# Mutations in a minibinder directed at Shewanella baltica Fis

The binder covers a largely helical surface of the DNA-binding protein Fis from Shewanella baltica, where a hydrophobic patch is bordered by charged side chains and a polar loop. The structures and binding effects described here come from computation, not experiment.

Target sequence: MFDQTTNTEVHQLTVGKIETANGTIKPQLLRDAVKRAVTNFFAQLDGQEAQEVYEMVLSEVEAPLLDIIMQHTRGNQTRAANMLGINRGTLRKKLKKYGMN

Starting binder, 79 residues: SEREERQREVAEMMEARMDRAEARSGGSEAGLQRALFVMHLLMELYGDELSEEARERFENRIKNVSRRIREAAEEARRQ

Co-folded model of the target and the binder:
């Protein structure tokens, strides 16, 4: 068994790679990419009041997740809800929100 | 070269996704803010794979959307 210093948490998702200050290339954590994107969004908004930020950010993850899960379950909402860990009524509302019904 | 081909491929993909985000905005302030966020997310994910010229072009495109948000907010206040 070898030391896995890069083996962190079970649910730690990565997206692409990023160059560190030392020039080293490492996987970019999804949570870090989102944090930086939101930080840059506020900076570029230049003092305008942000609108619907929760839905703005959540929809970029939630919509594609629901799309793929519904494909995987062949449209079976009960199986999809179980797989997602939410109740079926909640899933139905989310699907309607994104026009996937 | 392979590097130049990859840079072109990434830029084309980003251009298409930014076009879609702007089209979905409908020009409203809220829609443009959502497009702005999507553009920043794309820059975080793929920006390092761009040529310097393409990176500058996309940064200018982001600034244009930011200006349009300000204009849309001002128009809404007049009404």
């Amino acid at each position: 068994m070898f030391d896995q210093t890069t083996n962190t948490e079970v649910h730690q998702l990565t997206v692409g790679k990023i160059e560190t200050a030392n020039g080293t290339i490492k996987p970019q954590l999804l949570r870090d990419a989102v944090k930086r994107a939101v930080t840059n969004f506020f900076a570029q908004l230049d003092g305008q009041e942000a609108q619907e930020v929760y839905e703005m950010v959540l929809s970029e993850v939630e919509a594609p997740l629901l799309d793929i899960i519904m494909q995987h379950t062949r449209g079976n909402q009960t199986r999809a809800a179980n797989m997602l860990g939410i109740n079926r009524g909640t899933l139905r509302k989310k699907l309607k929100k994104y026009g996937m019904n | 070269s392979e590097r130049e081909e990859r840079q072109r491929e990434v830029a084309e993909m980003m251009e298409a996704r930014m076009d879609r985000a702007e089209a979905r905005s409908g020009g409203s302030e809220a829609g443009l803010q959502r497009a702005l966020f999507v553009m920043h997310l794309l820059m975080e994910l793929y920006g390092d794979e761009l040529s310097e010229e393409a990176r500058e072009r996309f940064e200018n495109r982001i600034k244009n959307v930011s200006r349009r948000i300000r204009e849309a907010a001002e128009e809404a206040r007049r009404q």

The patch includes target A37, V38, F41, L45, M56 and V57, and the loop spans target Q48 to E52. The binder's second helix lies across this surface, with its third helix alongside target Q44 and L45. Each round mutates the working design, meaning the best binder so far.

1. E44->Q leaves predicted binding about the same and is not kept. The glutamate forms a salt bridge with target R36 and a hydrogen bond with N40. Glutamine gives up both, but hydrogen-bonds to target Q28 and rests against A33 and R36, which may compensate.

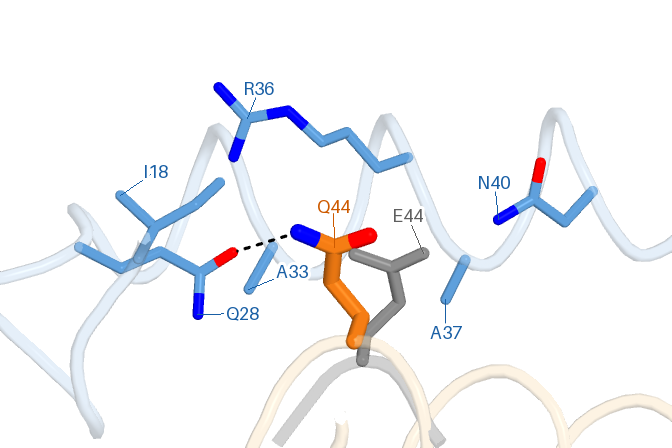
E44->Q, with the old side chain in gray, the new one in orange, and target residues including Q28, R36 and N40 in blue. Throughout, dashed lines are the polar contacts of just the one model drawn; the text goes by what most predictions agree on, which may be fewer bonds.

2. L45->Y + R70->Y makes no clear difference in silico, so the starting design stays. Binder Y45 retains the contact with target V15 and extends to target L30 and A33. Binder Y70 loses the arginine's salt bridge to target D46 and only grazes Q48. The effects may cancel, or both may be small.

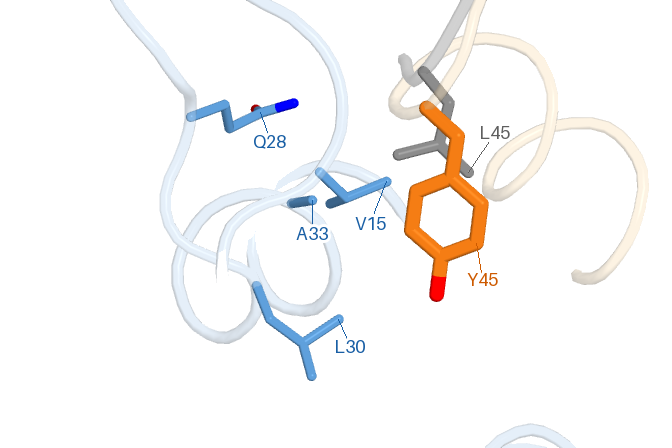
L45->Y beside target V15, Q28, L30 and A33.

3. H40->F brings a large predicted gain and enters the working design. Both rings lie against target A37, N40, F41 and Q44, so the likely advantage is chemical: phenylalanine covers the nonpolar A37 and F41 without burying polar ring nitrogens. Elsewhere, binder A30 meets target Q51, and the hydrogen bond from binder S66 moves from the backbone of target Q44 to its side chain.

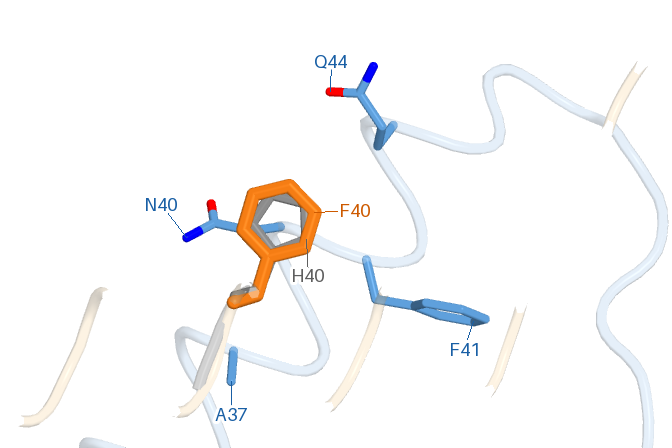
H40->F among target A37, N40, F41 and Q44.

4. A30->Y + A73->K underperforms in silico and is dropped. Tyrosine adds target E52 to the alanine's contact with Q51, while lysine brushes target Q48 and E49. Binder Q33 stops packing against target L45 and Q51, and binder E29 against Q51. The fit along the loop may be disturbed, though neither mutation is tested alone.

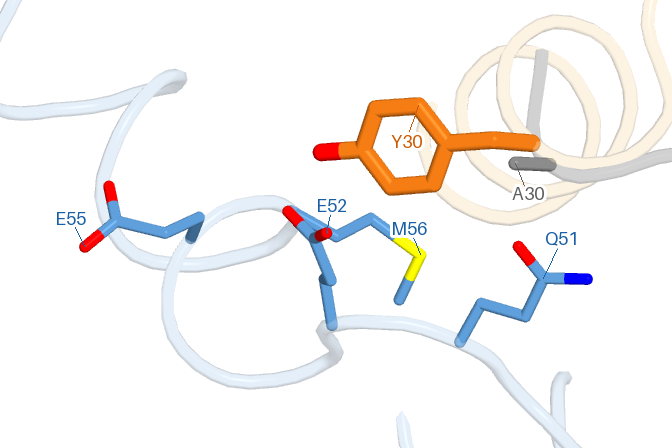
A30->Y near target Q51, E52, E55 and M56.

5. With R17->E + V38->K, the modelled interaction gets slightly stronger, and both mutations are carried forward. Binder V38 already touches target E60, and lysine adds a salt bridge to that contact. Binder position 17, in the first helix, has no lasting target contact in either form. The new charge pair is the more plausible cause, but it is not isolated.

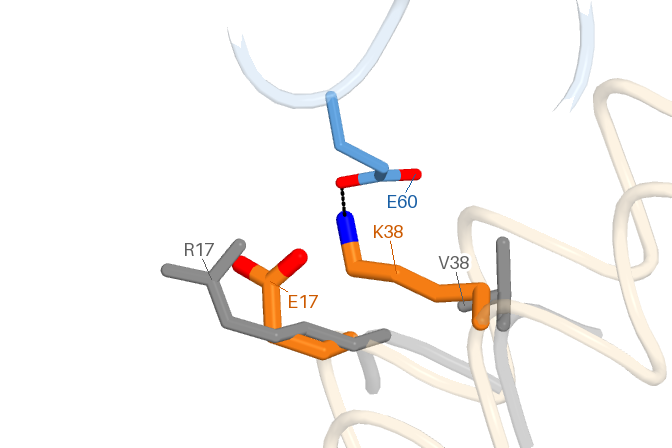
R17->E + V38->K, shown with target E60.

6. F40->R + E44->T + L45->T + R70->S is disfavored by the calculation and discarded. Binder R40 loses the phenylalanine's contacts with target A37 and Q44, and binder T44 lacks the glutamate's bonds to target R36 and N40. Binder T45 still meets target V15, while binder S70 scarcely reaches target Q48. Placing a charge on the hydrophobic patch is one of several possible costs.

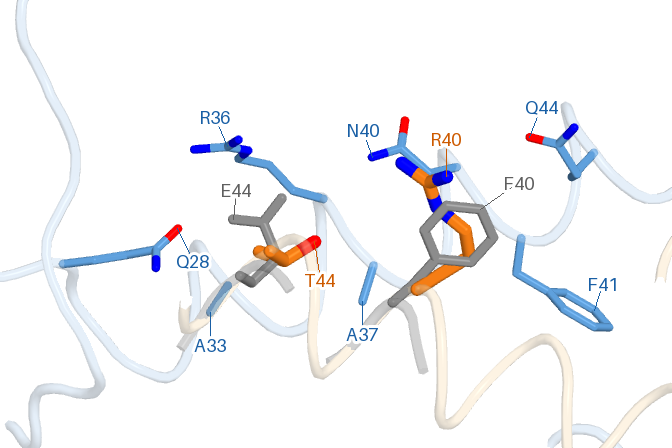
F40->R + E44->T facing target residues including R36, A37, N40 and F41.

7. D48->A is essentially neutral in the calculation and is not adopted. The aspartate only skims target K17, I18 and E19, whereas alanine settles against target K17 and I25. This end of the binder's second helix appears to contribute little with either residue.

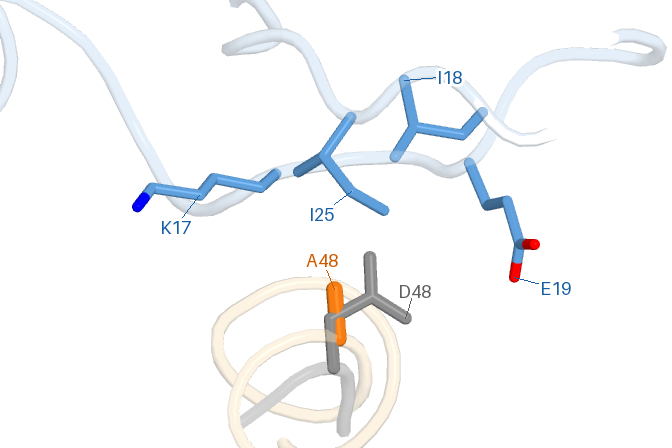
D48->A beside target K17, I18, E19 and I25.

8. A30->L + D48->A performs about as well in silico as the working design, which stays. Leucine reaches target E52 as well as Q51, and alanine again meets target K17. Binder L45 exchanges its contact with target V15 for a backbone hydrogen bond to G16, and binder E29 loses its packing against target Q51. The contacts seem to be redistributed without net benefit.

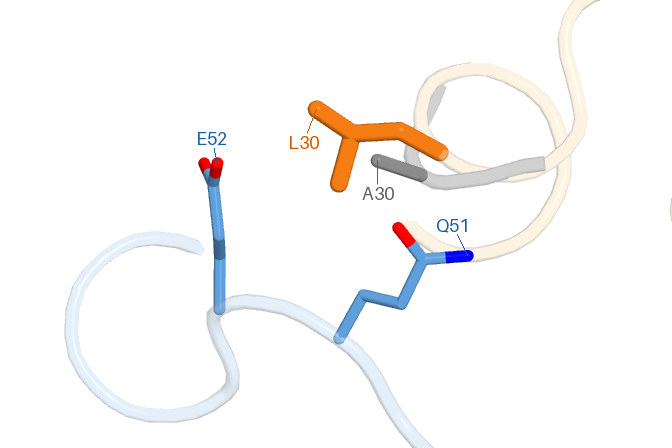
A30->L next to target Q51 and E52.

9. R24->E + F40->H + D48->A + E49->Q gives a predicted loss and is set aside. Binder positions 24 and 49 remain off the interface, and 48 remains marginal. Histidine misses target Q44, and the salt bridges from binder R34 and K38 to target E52 and E60 disappear. Reversing round 3 probably contributes, although the accompanying charge changes may also matter.

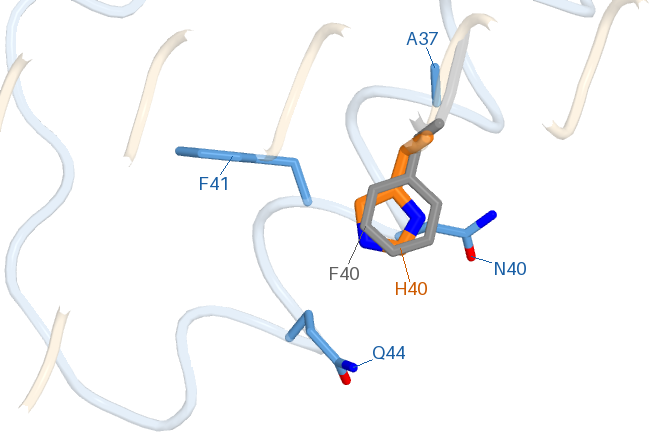
F40->H with target A37, N40, F41 and Q44.

10. After E5->R + M18->F, the modelled interaction is about as strong as before, and neither mutation is kept. Both sites are in the binder's first helix, and neither engages the target consistently before or after. New contacts between binder D48 and target E19 bring no evident benefit.

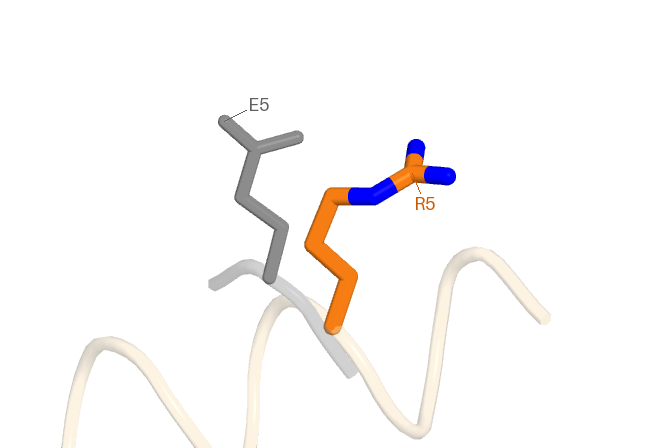
E5->R, with no target residue close enough to draw.

11. E44->D weakens the modelled interaction, so glutamate stays. Aspartate preserves the salt bridge to target R36 and still bonds to Q28, but loses the hydrogen bond to target N40 and shifts its packing from A37 to A33. Since glutamine is tolerated in round 1, side-chain length seems to matter more here than charge.

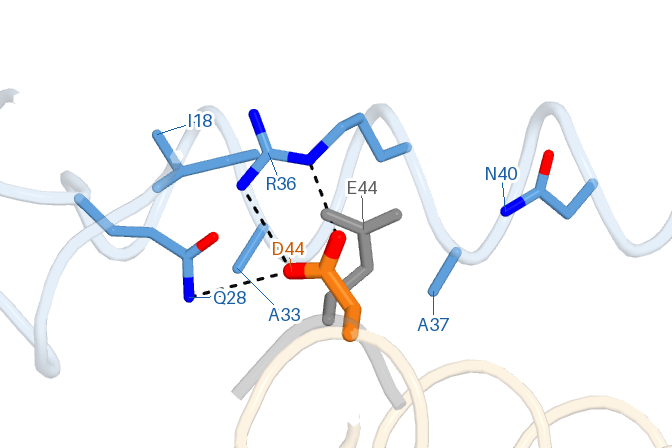
E44->D near target Q28, A33, R36, A37 and N40.

12. F40->H on its own underperforms in silico, and phenylalanine is retained. Histidine keeps target A37, N40 and F41 but loses Q44. Because the starting histidine does reach target Q44 and is still disfavored, greater polarity is a more consistent explanation than that missing contact.

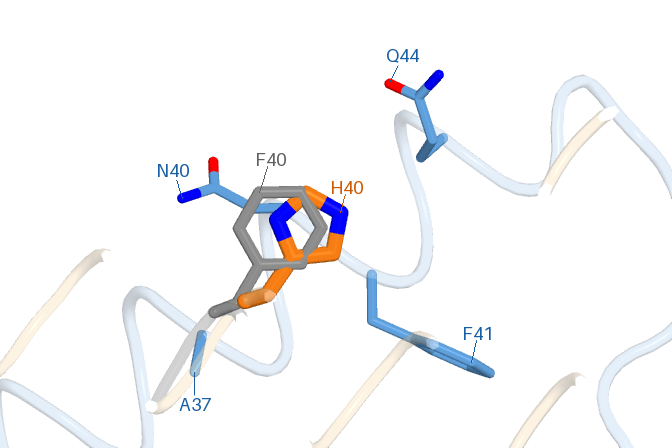
F40->H against target A37, N40, F41 and Q44.

13. E2->A + F40->H produces a large predicted loss and is rejected. Binder position 2 has no persistent target partner either way. Histidine now hydrogen-bonds to target Q44 but leaves F41, while binder E29 separates from target Q51 and binder Q33 from target A50. Poorer coverage of patch and loop may deepen the loss, but the contacts reveal no direct role for E2->A.

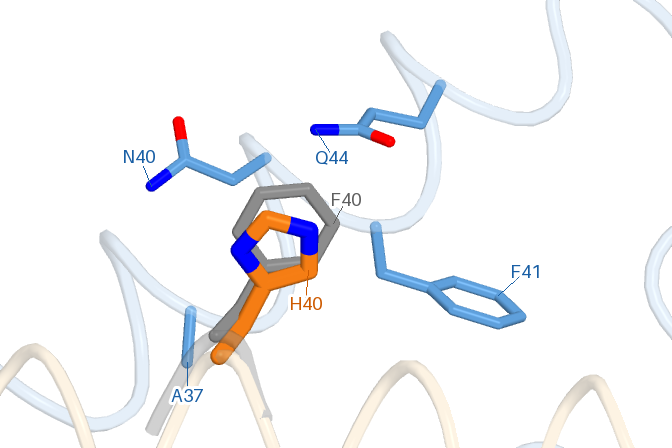
F40->H alongside target A37, N40, F41 and Q44.

14. A30->L + F40->H is slightly disfavored by the calculation and is not kept. Leucine adds contact with target E52, while histidine again loses target F41. Binder R70 also gains a salt bridge to target D46. These additions may soften the cost of removing phenylalanine.

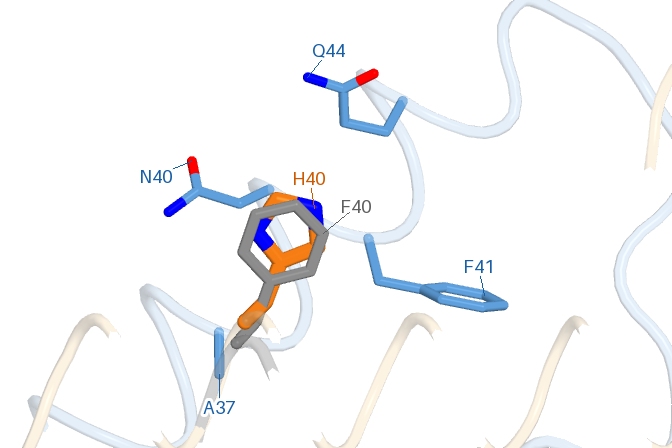
F40->H and the surrounding target residues A37, N40, F41 and Q44.

15. A30->L + E52->P + K63->E + E75->A slightly outperforms the working design in silico, and all four mutations are carried forward. Leucine extends from target Q51 to target E52. Binder E63 hydrogen-bonds to target Q44, where the lysine had no regular partner, and binder positions 52 and 75 stay off the interface. No single mutation can be credited, particularly as the leucine-containing pair in round 8 is neutral.

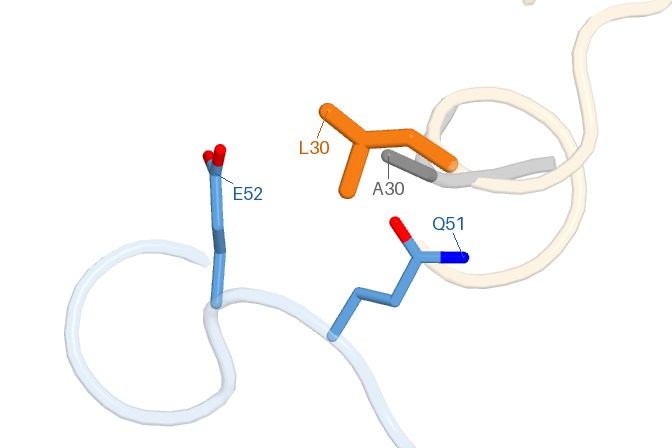
A30->L beside target Q51 and E52.

16. With Q33->I + F37->M, the modelled interaction gets much weaker, and both are discarded. Isoleucine cannot reproduce the glutamine's hydrogen bonds to the backbone of target E49 and Q51, and it loses packing against target L45, A50 and Q51. Methionine keeps much of the phenylalanine's footprint but misses target A37 and E60. Loop anchoring and central packing probably both suffer, in unknown proportions.

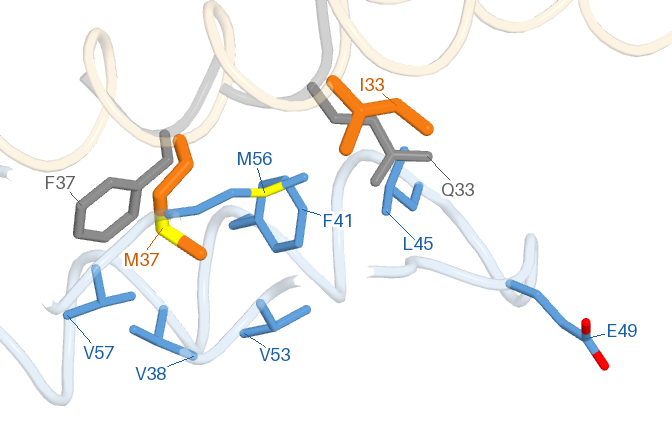
Q33->I + F37->M among target residues including V38, F41, L45, E49 and M56.

17. Q33->L + F40->V + E44->Q + A73->Q results in a predicted loss, leaving the working design unchanged. Binder L33 keeps the glutamine's packing partners but not its bonds to the target loop backbone, and the smaller binder V40 misses target Q44. Binder Q44 gives up the salt bridge to target R36 while bonding to Q28 and N40. New hydrogen bonds from binder Q73 to target Q48 and E49 apparently do not make up the difference.

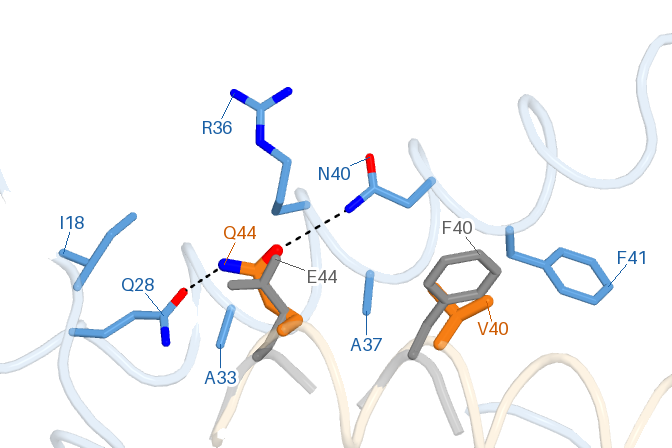
F40->V + E44->Q near target Q28, R36, A37, N40 and F41.

The best design is the one from round 15, carrying R17->E + A30->L + V38->K + H40->F + E52->P + K63->E + E75->A. It far outperforms the start in silico, and its interface is predicted with moderate confidence.

Final binder sequence: SEREERQREVAEMMEAEMDRAEARSGGSELGLQRALFKMFLLMELYGDELSPEARERFENRIENVSRRIREAAEAARRQ

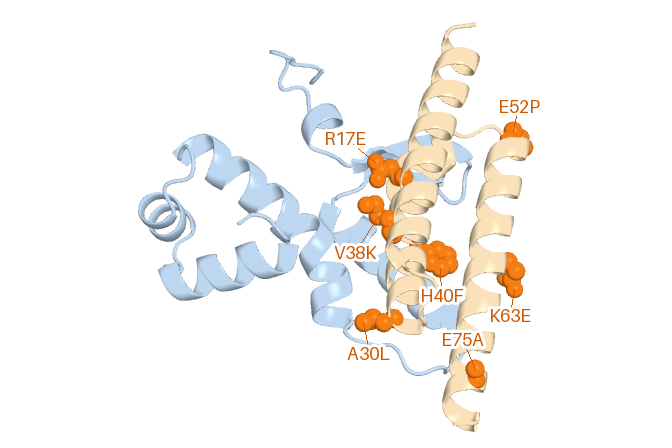
The final complex, with the target in pale blue, the binder in pale orange, and side chains that differ from the start as orange spheres.

For this surface of Fis, the predictions favor a binder helix with an aromatic center and polar anchors on either side. The clearest preference is for phenylalanine at binder position 40, over target A37 and F41. Binder F37 spreads across the hydrophobic patch, and binder Q33 holds the target loop backbone with its amide. Both appear important, although they are changed only in combination with other mutations. Binder position 44, near target R36, is best served by a long polar side chain, glutamate or glutamine.

At the rim, the predictions give weaker support to binder K38 opposite target E60, binder L30 against the loop and binder E63 beside target Q44, each introduced as part of a group. The changes tried in the binder's first helix and at its positions 45 and 48 show no clear benefit of their own. The calculations argue against histidine at binder position 40 and aspartate at 44. Less directly, they disfavor arginine or valine at 40, tyrosine at 30 combined with lysine at 73, and nonpolar replacements for Q33, especially together with loss of the ring at 37.